# Changing a nanobody against bacterial cytochrome c

The target is bacterial cytochrome c: MKKHIKLLTISSVLALTTWGAVSFAHSEHFTKNTRSAEQSYDFRTSTMSIYKWYLSPMGAMVKGKTEFNAKAFAQYAAGLEAIATINLLEGFPKESGEDHVDDSDAKEKIWSHWEDFETKYKNLQQEAKKLVATTKTGKEADIKAQFKKTAGACAACHKEYKTK

The starting nanobody, numbered sequentially along its chain, is: QVQLQESGGGLVQAGGSLRLSCAASGRTDDIDDMGWYRQAPGKERELVATIFLGFVEDYADSVRGRFTIARDNAKNTVYLQMNSLNPEDTAVYYCNAGNPWWFSKKGGDYWGQGTQVTVSS

The predicted pose of the binder on its target:
């Protein structure tokens, strides 16, 4: 009886490791990708094109190339934040960078500095949420200032991890 | 297609200043990132300064505080004000314009022909 209870205790340890594996698998699933390097390259570059679609009109208003329009800005900001909910990191599996995909300019150091890469993307997601919130209540100057922070989050990742 | 024309290079004594200009012409609607790169003899081309979306500035550590990038959005022109120059800044300086978004990488970046900057000791 006590030896069977100890075996059940070992089974409970296995259950805890299963819960740890589930938590670890959930974390790895967030960043894990089973698709090919080429498919993953297509996914991440396509996602970046959608980011550009929403960023460019807002950037034009901030630069004064087009008249500032708070309603239009808010619509573009909402689109940007919606794209930021996509798990872009799933498009960066190991062995998918510039040494493995001919057209890629993703530096190999992404994978040796994954935590920083992930932090920078999460920061972009946070700044996009702040931008949407600011478009609801902020003045033009506040919206432009928050947009600059959001665009800065894009630039921070590209500076460190994009080959020129 | 986009064409880039650099100007403002030349010979200057250490401690001096130069201002580089890069004018972009042609189909500039997709130009979201402009910047300056340099290549010294026997070295690889390196980033000097970028201006993302026309207002997010970034600099190489070796030039931070001495160089300033600015864009005149009305003229599609980017400038590099170079102060406190030293002989280590001697290089060919290249203007770059392009799409920072990994999309359409082929033909997405444009390079000028370069302008020589020489800093004498």
């Amino acid at each position: 009886m006590k030896k069977h209870i100890k075996l059940l205790t070992i089974s409970s340890v296995l259950a805890l490791t299963t819960w740890g594996a589930v938590s670890f698998a959930h974390s790895e699933h967030f960043t894990k990708n089973t698709r090919s390097a080429e498919q993953s390259y297509d996914f991440r570059t396509s996602t970046m094109s959608i980011y550009k679609w929403y960023l460019s009109p807002m950037g034009a208003m901030v630069k004064g190339k087009t008249e500032f329009n708070a309603k239009a800005f808010a619509q573009y900001a909402a689109g940007l934040e919606a794209i930021a909910t996509i798990n872009l990191l799933e498009g960066f599996p190991k062995e998918s960078g510039e040494d493995h995909v001919d057209d890629s300019d993703a530096k190999e150091k992404i994978w040796s500095h994954w935590e920083d890469f992930e932090t920078k993307y999460k920061n972009l997601q946070q700044e996009a949420k702040k931008l949407v919130a600011t478009t609801k209540t902020g003045k033009e100057a506040d919206i432009k200032a928050q947009f600059k922070k959001t665009a800065g989050a894009c630039a921070a990742c590209h500076k460190e991890y994009k080959t020129k | 297609q986009v064409q880039l024309q650099e100007s403002g290079g030349g010979l200057v004594q250490a401690g001096g200043s130069l201002r580089l200009s890069c004018a972009a012409s042609g189909r500039t609607d997709d130009i979201d990132d402009m910047g300056w790169y340099r290549q010294a003899p026997g070295k690889e081309r390196e980033l000097v300064a970028t201006i993302f979306l026309g207002f997010v500035e970034d600099y190489a550590d070796s030039v931070r505080g001495r160089f300033t990038i600015a864009r005149d959005n009305a003229k599609n022109t980017v400038y590099l004000q170079m102060n406190s120059l030293n002989p280590e800044d001697t290089a060919v300086y290249y203007c770059n314009a392009g799409n920072p978004w990994w999309f359409s990488k082929k033909g997405g970046d444009y390079w000028g022909q370069g302008t020589q900057v020489t800093v004498s000791s």

All structures and binding outcomes here are computational estimates, and none has been measured.

1. Problem: What does D32→G + W102→Y, in the binder's CDR1 and CDR3 loops, do to the starting design? Solution: It is predicted to weaken binding. Binder D32 starts with a salt bridge to target K52, which glycine cannot make, while W102 only grazes the target. The mutant has no reliable pose, so the cause is uncertain. The starting design remains the current lead.

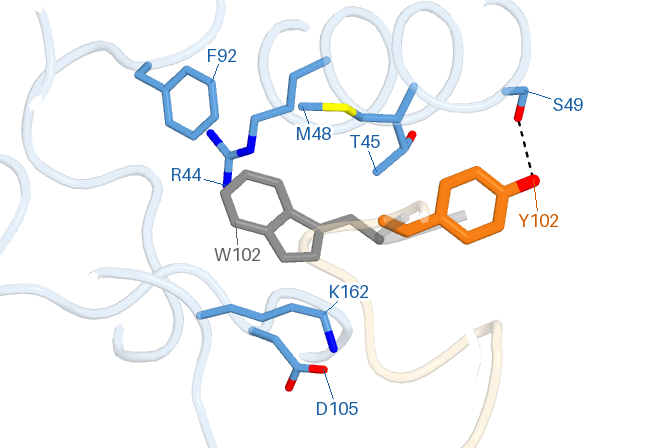
W102→Y is shown near target T45, M48 and K162, with the old side chain gray, the new one orange and target residues blue. Each close-up shows one of several predicted models, with close polar atoms joined by dashes; only those that persist from model to model count as bonds in the text.

2. Problem: How does Y59→H in CDR2 fare? Solution: Predicted binding is about the same, and the change is not kept. Tyrosine only brushes target K159, and histidine finds no lasting partner, suggesting that this side chain matters little.

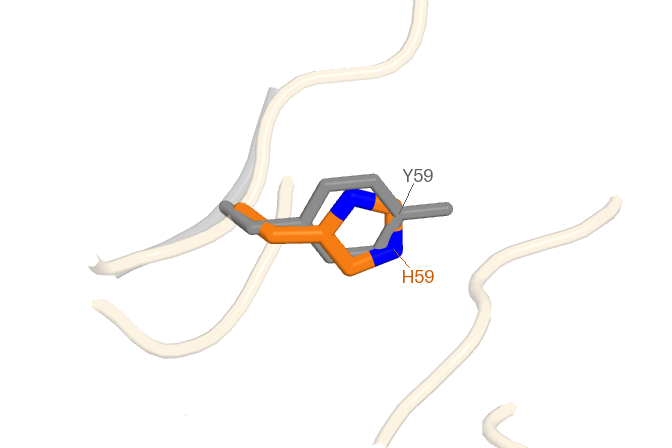
Y59→H is shown with no target residue near enough to draw.

3. Problem: What follows from F52→W + F55→Y, both in CDR2? Solution: By the model, this mutant is less likely to bind. Binder F52 lies against target A151, C154 and A155, and F55 against target V62, K63, F147, K148 and A151. Extra bulk and polarity may suit these largely nonpolar helical surfaces poorly, but the mutant cannot be placed with confidence.

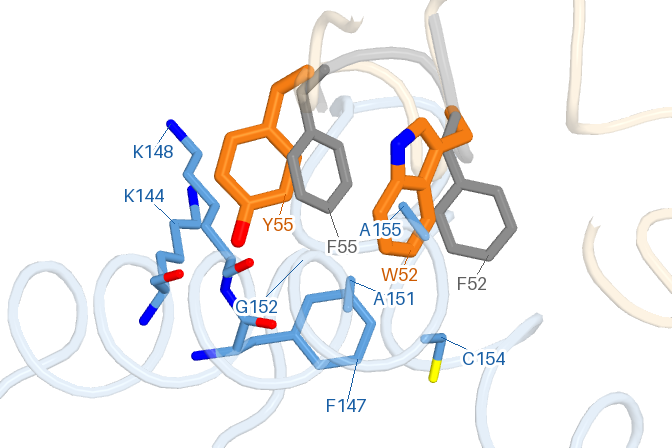
F52→W + F55→Y is laid onto the earlier pose beside target F147, A151, C154 and A155.

4. Problem: Does N96→L in CDR3 make a difference? Solution: It leaves predicted binding essentially level, so the current lead stands. Leucine gives up a hydrogen bond to target K164, while binder W111 settles against that lysine and binder L47 against target K159. These shifts may offset one another.

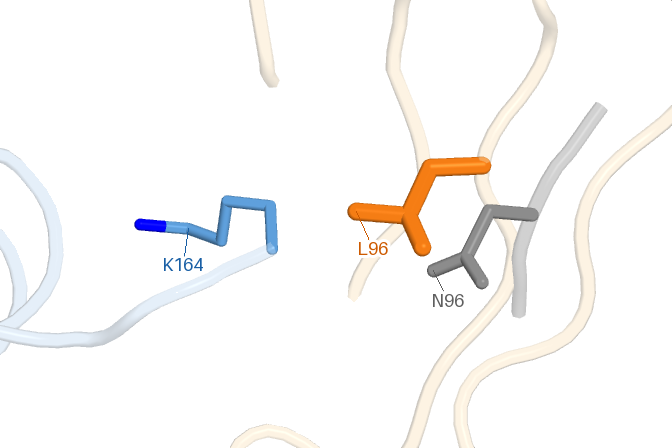
N96→L appears beside target K164.

5. Problem: What about D30→T + L53→Y, spanning CDR1 and CDR2? Solution: Weaker binding is predicted. Threonine lacks the charge that pairs binder D30 with target K52, and tyrosine may be too large where L53 meets target F147. Without a dependable pose, neither explanation can be preferred.

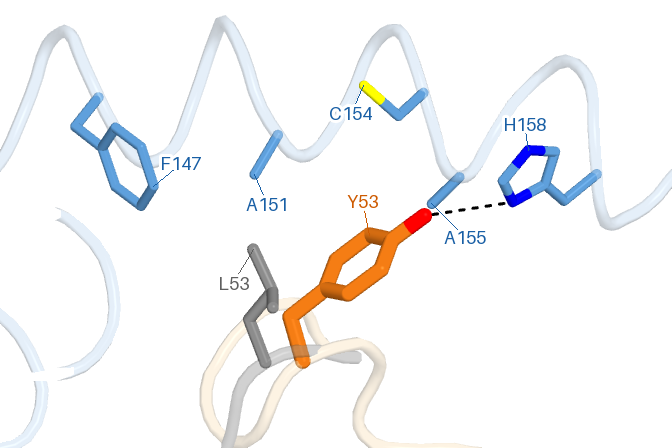
L53→Y is drawn with target F147, A151, C154 and H158.

6. Problem: How does the binder respond to L53→I in CDR2 + K105→M in CDR3? Solution: It becomes far less likely to bind, by the model. Binder K105 lies along the acidic target loop of D103, S104 and D105, where methionine would remove a complementary charge. Isoleucine may also fit differently against target F147. No trustworthy pose emerges to check either idea.

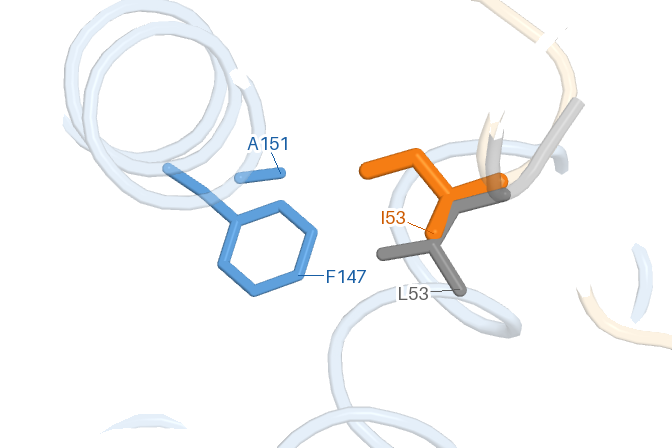
L53→I is overlaid on the earlier pose near target F147 and A151.

7. Problem: What happens with N99→D + W101→F in CDR3? Solution: The pair is predicted to strengthen binding, and the mutant becomes the current lead. Where asparagine hardly reaches target K52, aspartate forms a salt bridge, although binder D32 loses its own bridge to that lysine. The smaller ring at 101 keeps target K52 and L55 but lets go of M48. Charge pairing, ring fit or both may account for the gain.

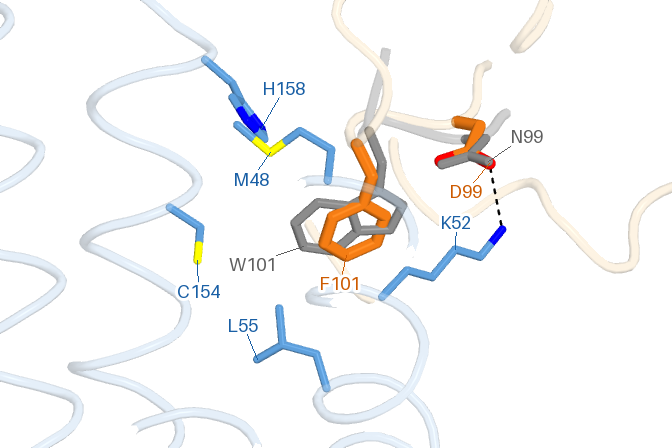
N99→D + W101→F is shown with target M48, K52 and L55.

8. Problem: Where does F52→L + D99→N, a CDR2 change with a CDR3 reversion, take the design? Solution: Predicted binding weakens. Leucine retains target A151 and A155 but misses C154, and asparagine rests against target K52 without a salt bridge. Binder D33 also loses its bridge to target K164. New packing by binder F101 and F103 apparently fails to compensate.

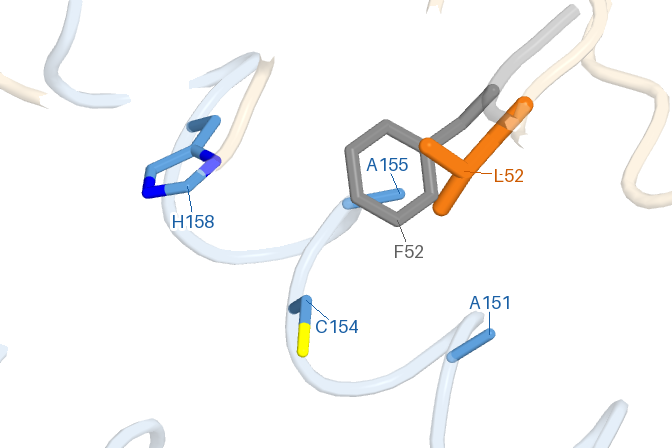
F52→L is seen against target A151, C154, A155 and H158.

9. Problem: What is the effect of two more polar rings, F55→Y + F101→H? Solution: They are predicted to weaken binding greatly. Tyrosine hydrogen-bonds to the backbone of target V62 and K63 but leaves F147 and A151. Histidine abandons target K52 and L55 and merely skims K162. The new hydrogen bonds seem a poor exchange for the lost nonpolar contact.

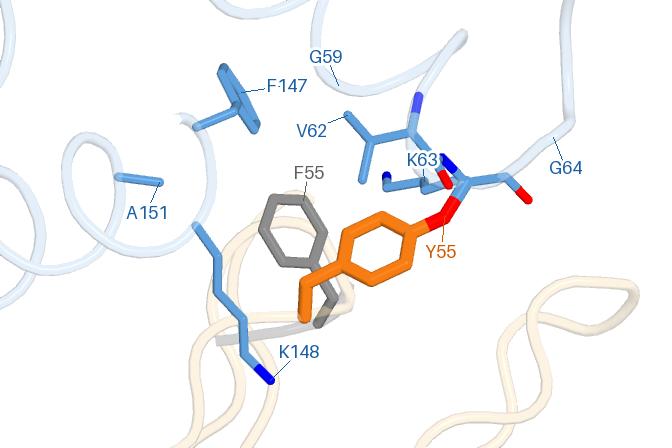
F55→Y is drawn among target V62, K63, F147 and K148.

10. Problem: What comes of F55→V + P100→S + F103→W + K106→R, across CDR2 and CDR3? Solution: The model finds this mutant more likely to bind, making it the current lead. Tryptophan keeps the contacts of F103 with target M48, F92, D105, A106, H158 and K162, adds C157 and Y161, and hydrogen-bonds to H158. Valine still covers target V62, K63 and F147. Binder S100 preserves a backbone hydrogen bond to target H158, R106 preserves the salt bridge to target D103, and D32 regains target K52. A better-filled pocket at 103 is plausible, but no change is tested alone.

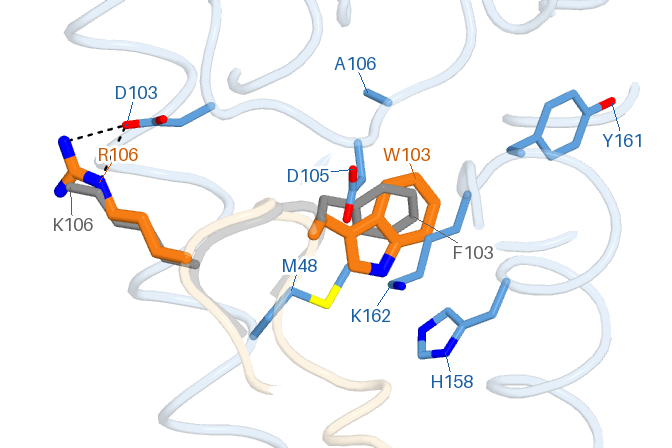
F103→W + K106→R appears with target M48, D103, H158 and Y161.

11. Problem: What does removing a CDR3 charge with D109→N do? Solution: It is predicted to strengthen binding and is carried forward. The salt bridge from 109 to target K164 fades to a glancing contact, while binder D33 takes up a bridge with that lysine. Perhaps D33 is the better partner, though the contacts do not fully explain the gain.

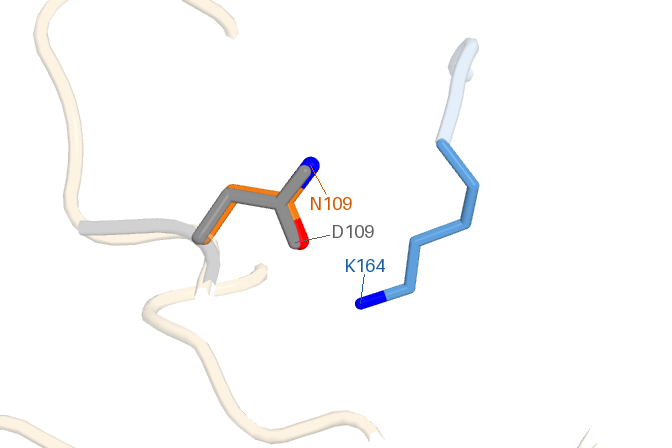
D109→N is shown next to target K164.

12. Problem: How does L53→V + W103→I, shrinking side chains in CDR2 and CDR3, compare? Solution: Binding is less likely, by the model. Valine still meets target F147. Isoleucine, however, touches target M48 and S49 instead of the broad pocket, and the hydrogen bonds to target D105 and H158 disappear. That points toward position 103 without isolating it.

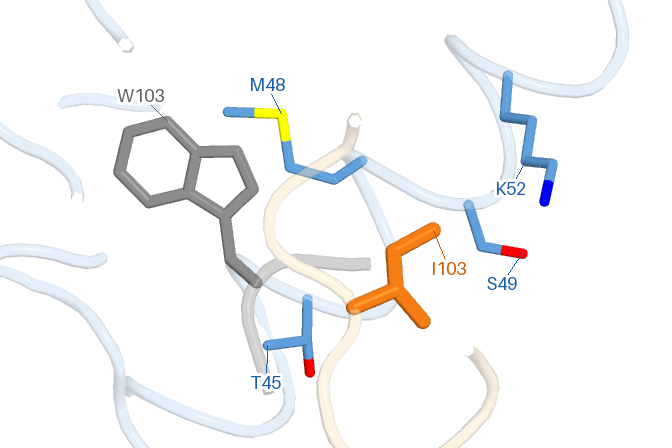
W103→I is shown near target T45, M48 and S49, with the old binder laid onto the new pose.

13. Problem: What if G54→S in CDR2 + F101→W in CDR3 is tried? Solution: The prediction is weaker binding. Serine gains packing against target K63, but tryptophan, despite its size, loses target M48 and Y51. Target K52 also loses a backbone hydrogen bond with binder D30 and a salt bridge with D32, so the larger ring may disturb the arrangement around that lysine.

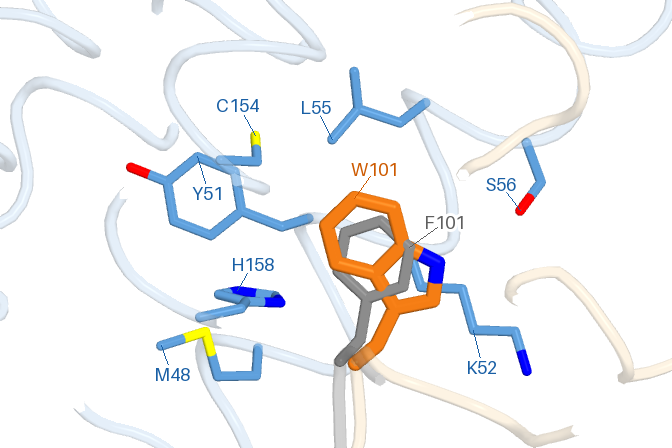
F101→W is drawn with target M48, Y51, K52 and L55.

14. Problem: What results from D58→L in CDR2 + W102→S in CDR3? Solution: Predicted binding strengthens, and this mutant takes over as the current lead. Leucine trades a salt bridge with target K159 for nonpolar contact with A155. Serine leaves target T45 and S49 and makes a backbone hydrogen bond to K162. Binder F52 also reaches target H158, and binder K105 pairs with target D105, suggesting that both loops seat better.

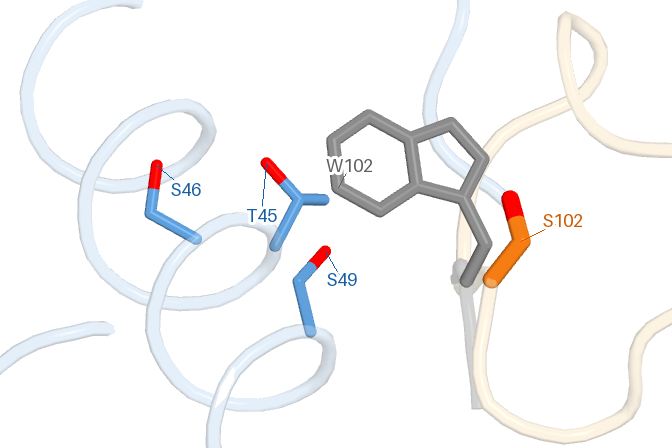
W102→S appears beside target T45, S46 and S49.

15. Problem: How does CDR3 take F101→T + W103→H? Solution: The model makes binding much less likely. Threonine keeps target K52 but loses Y51 and L55, while histidine leaves the pocket for target T45. Binder F52 loses target A151, and S100 its bond to target H158. Smaller polar groups seem unable to replace these two hydrophobic anchors.

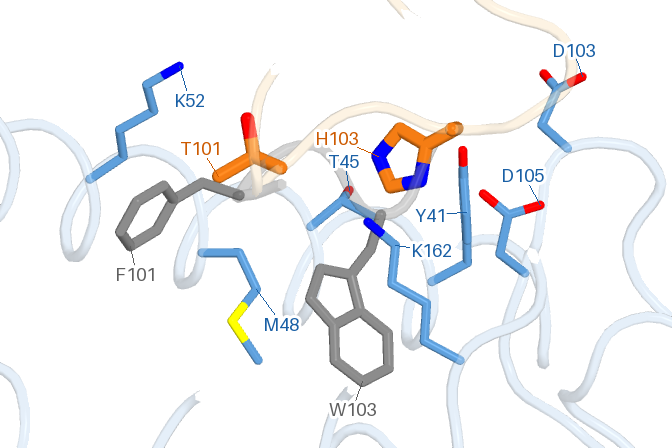
F101→T + W103→H is shown near target T45, M48 and K52, with the old binder superimposed on the new pose.

16. Problem: What does D32→Y + L53→Y + N96→R + F101→Y, touching all three CDRs, produce? Solution: It is predicted to weaken binding sharply, and the current lead is retained. The changes remove an acid paired with target K52, put a positive charge where N96 hydrogen-bonds to target K164, enlarge residue 53 and add a hydroxyl to the ring beside target Y51 and L55. Any could contribute, and there is no reliable pose to separate them.

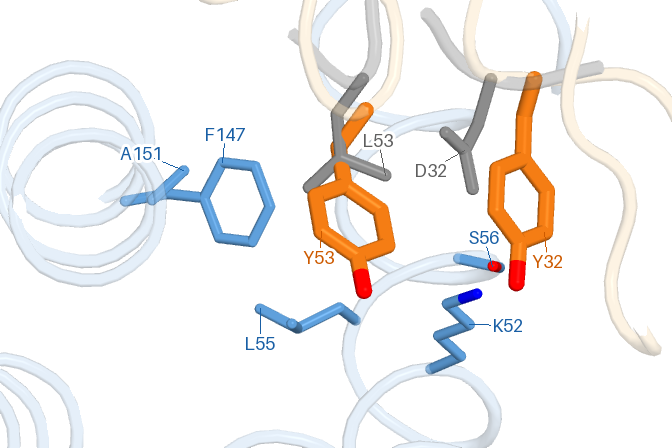
D32→Y + L53→Y is drawn with target K52, L55, S56 and F147.

The best design is mutant 14, which the model finds far more likely to bind than the start, with a confidently predicted interface. It carries F55→V + D58→L + N99→D + P100→S + W101→F + W102→S + F103→W + K106→R + D109→N.

Its sequence is: QVQLQESGGGLVQAGGSLRLSCAASGRTDDIDDMGWYRQAPGKERELVATIFLGVVELYADSVRGRFTIARDNAKNTVYLQMNSLNPEDTAVYYCNAGDSFSWSKRGGNYWGQGTQVTVSS

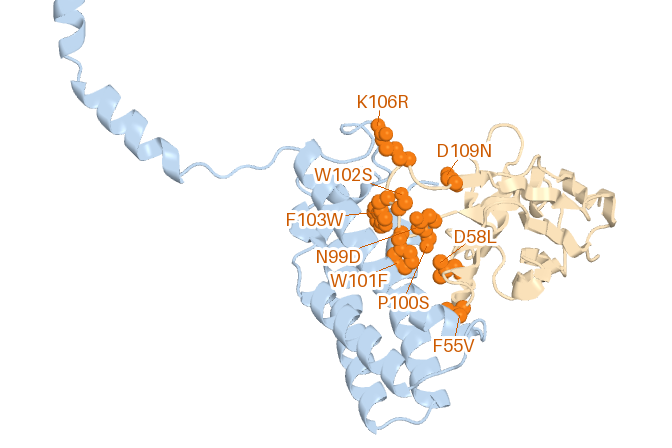
The final complex shows the target in pale blue and the binder in pale orange, with side chains that differ from the start as orange spheres.

What, then, does this target want? The predictions favor aromatic anchors on the binder: tryptophan at 103 among target M48, F92, H158 and Y161, phenylalanine at 101 against target Y51, K52 and L55, and phenylalanine at 52 on the target helix bearing A151 and C154. Aliphatic side chains at binder 55 and 58 extend the nonpolar contact, while serines at 100 and 102 accommodate backbone hydrogen bonds.

Around these anchors, the predictions favor acids at binder 30, 32 and 99 for target K52, and bases at binder 105 and 106 for target D103 and D105. Not every salt bridge is worth keeping, since neutral asparagine is preferred at binder 109. The model disfavors mutants with smaller residues at 103, polar residues at 101, tyrosine at 55, or replacements for binder F52 and L53, although each of these cautions rests on combined changes.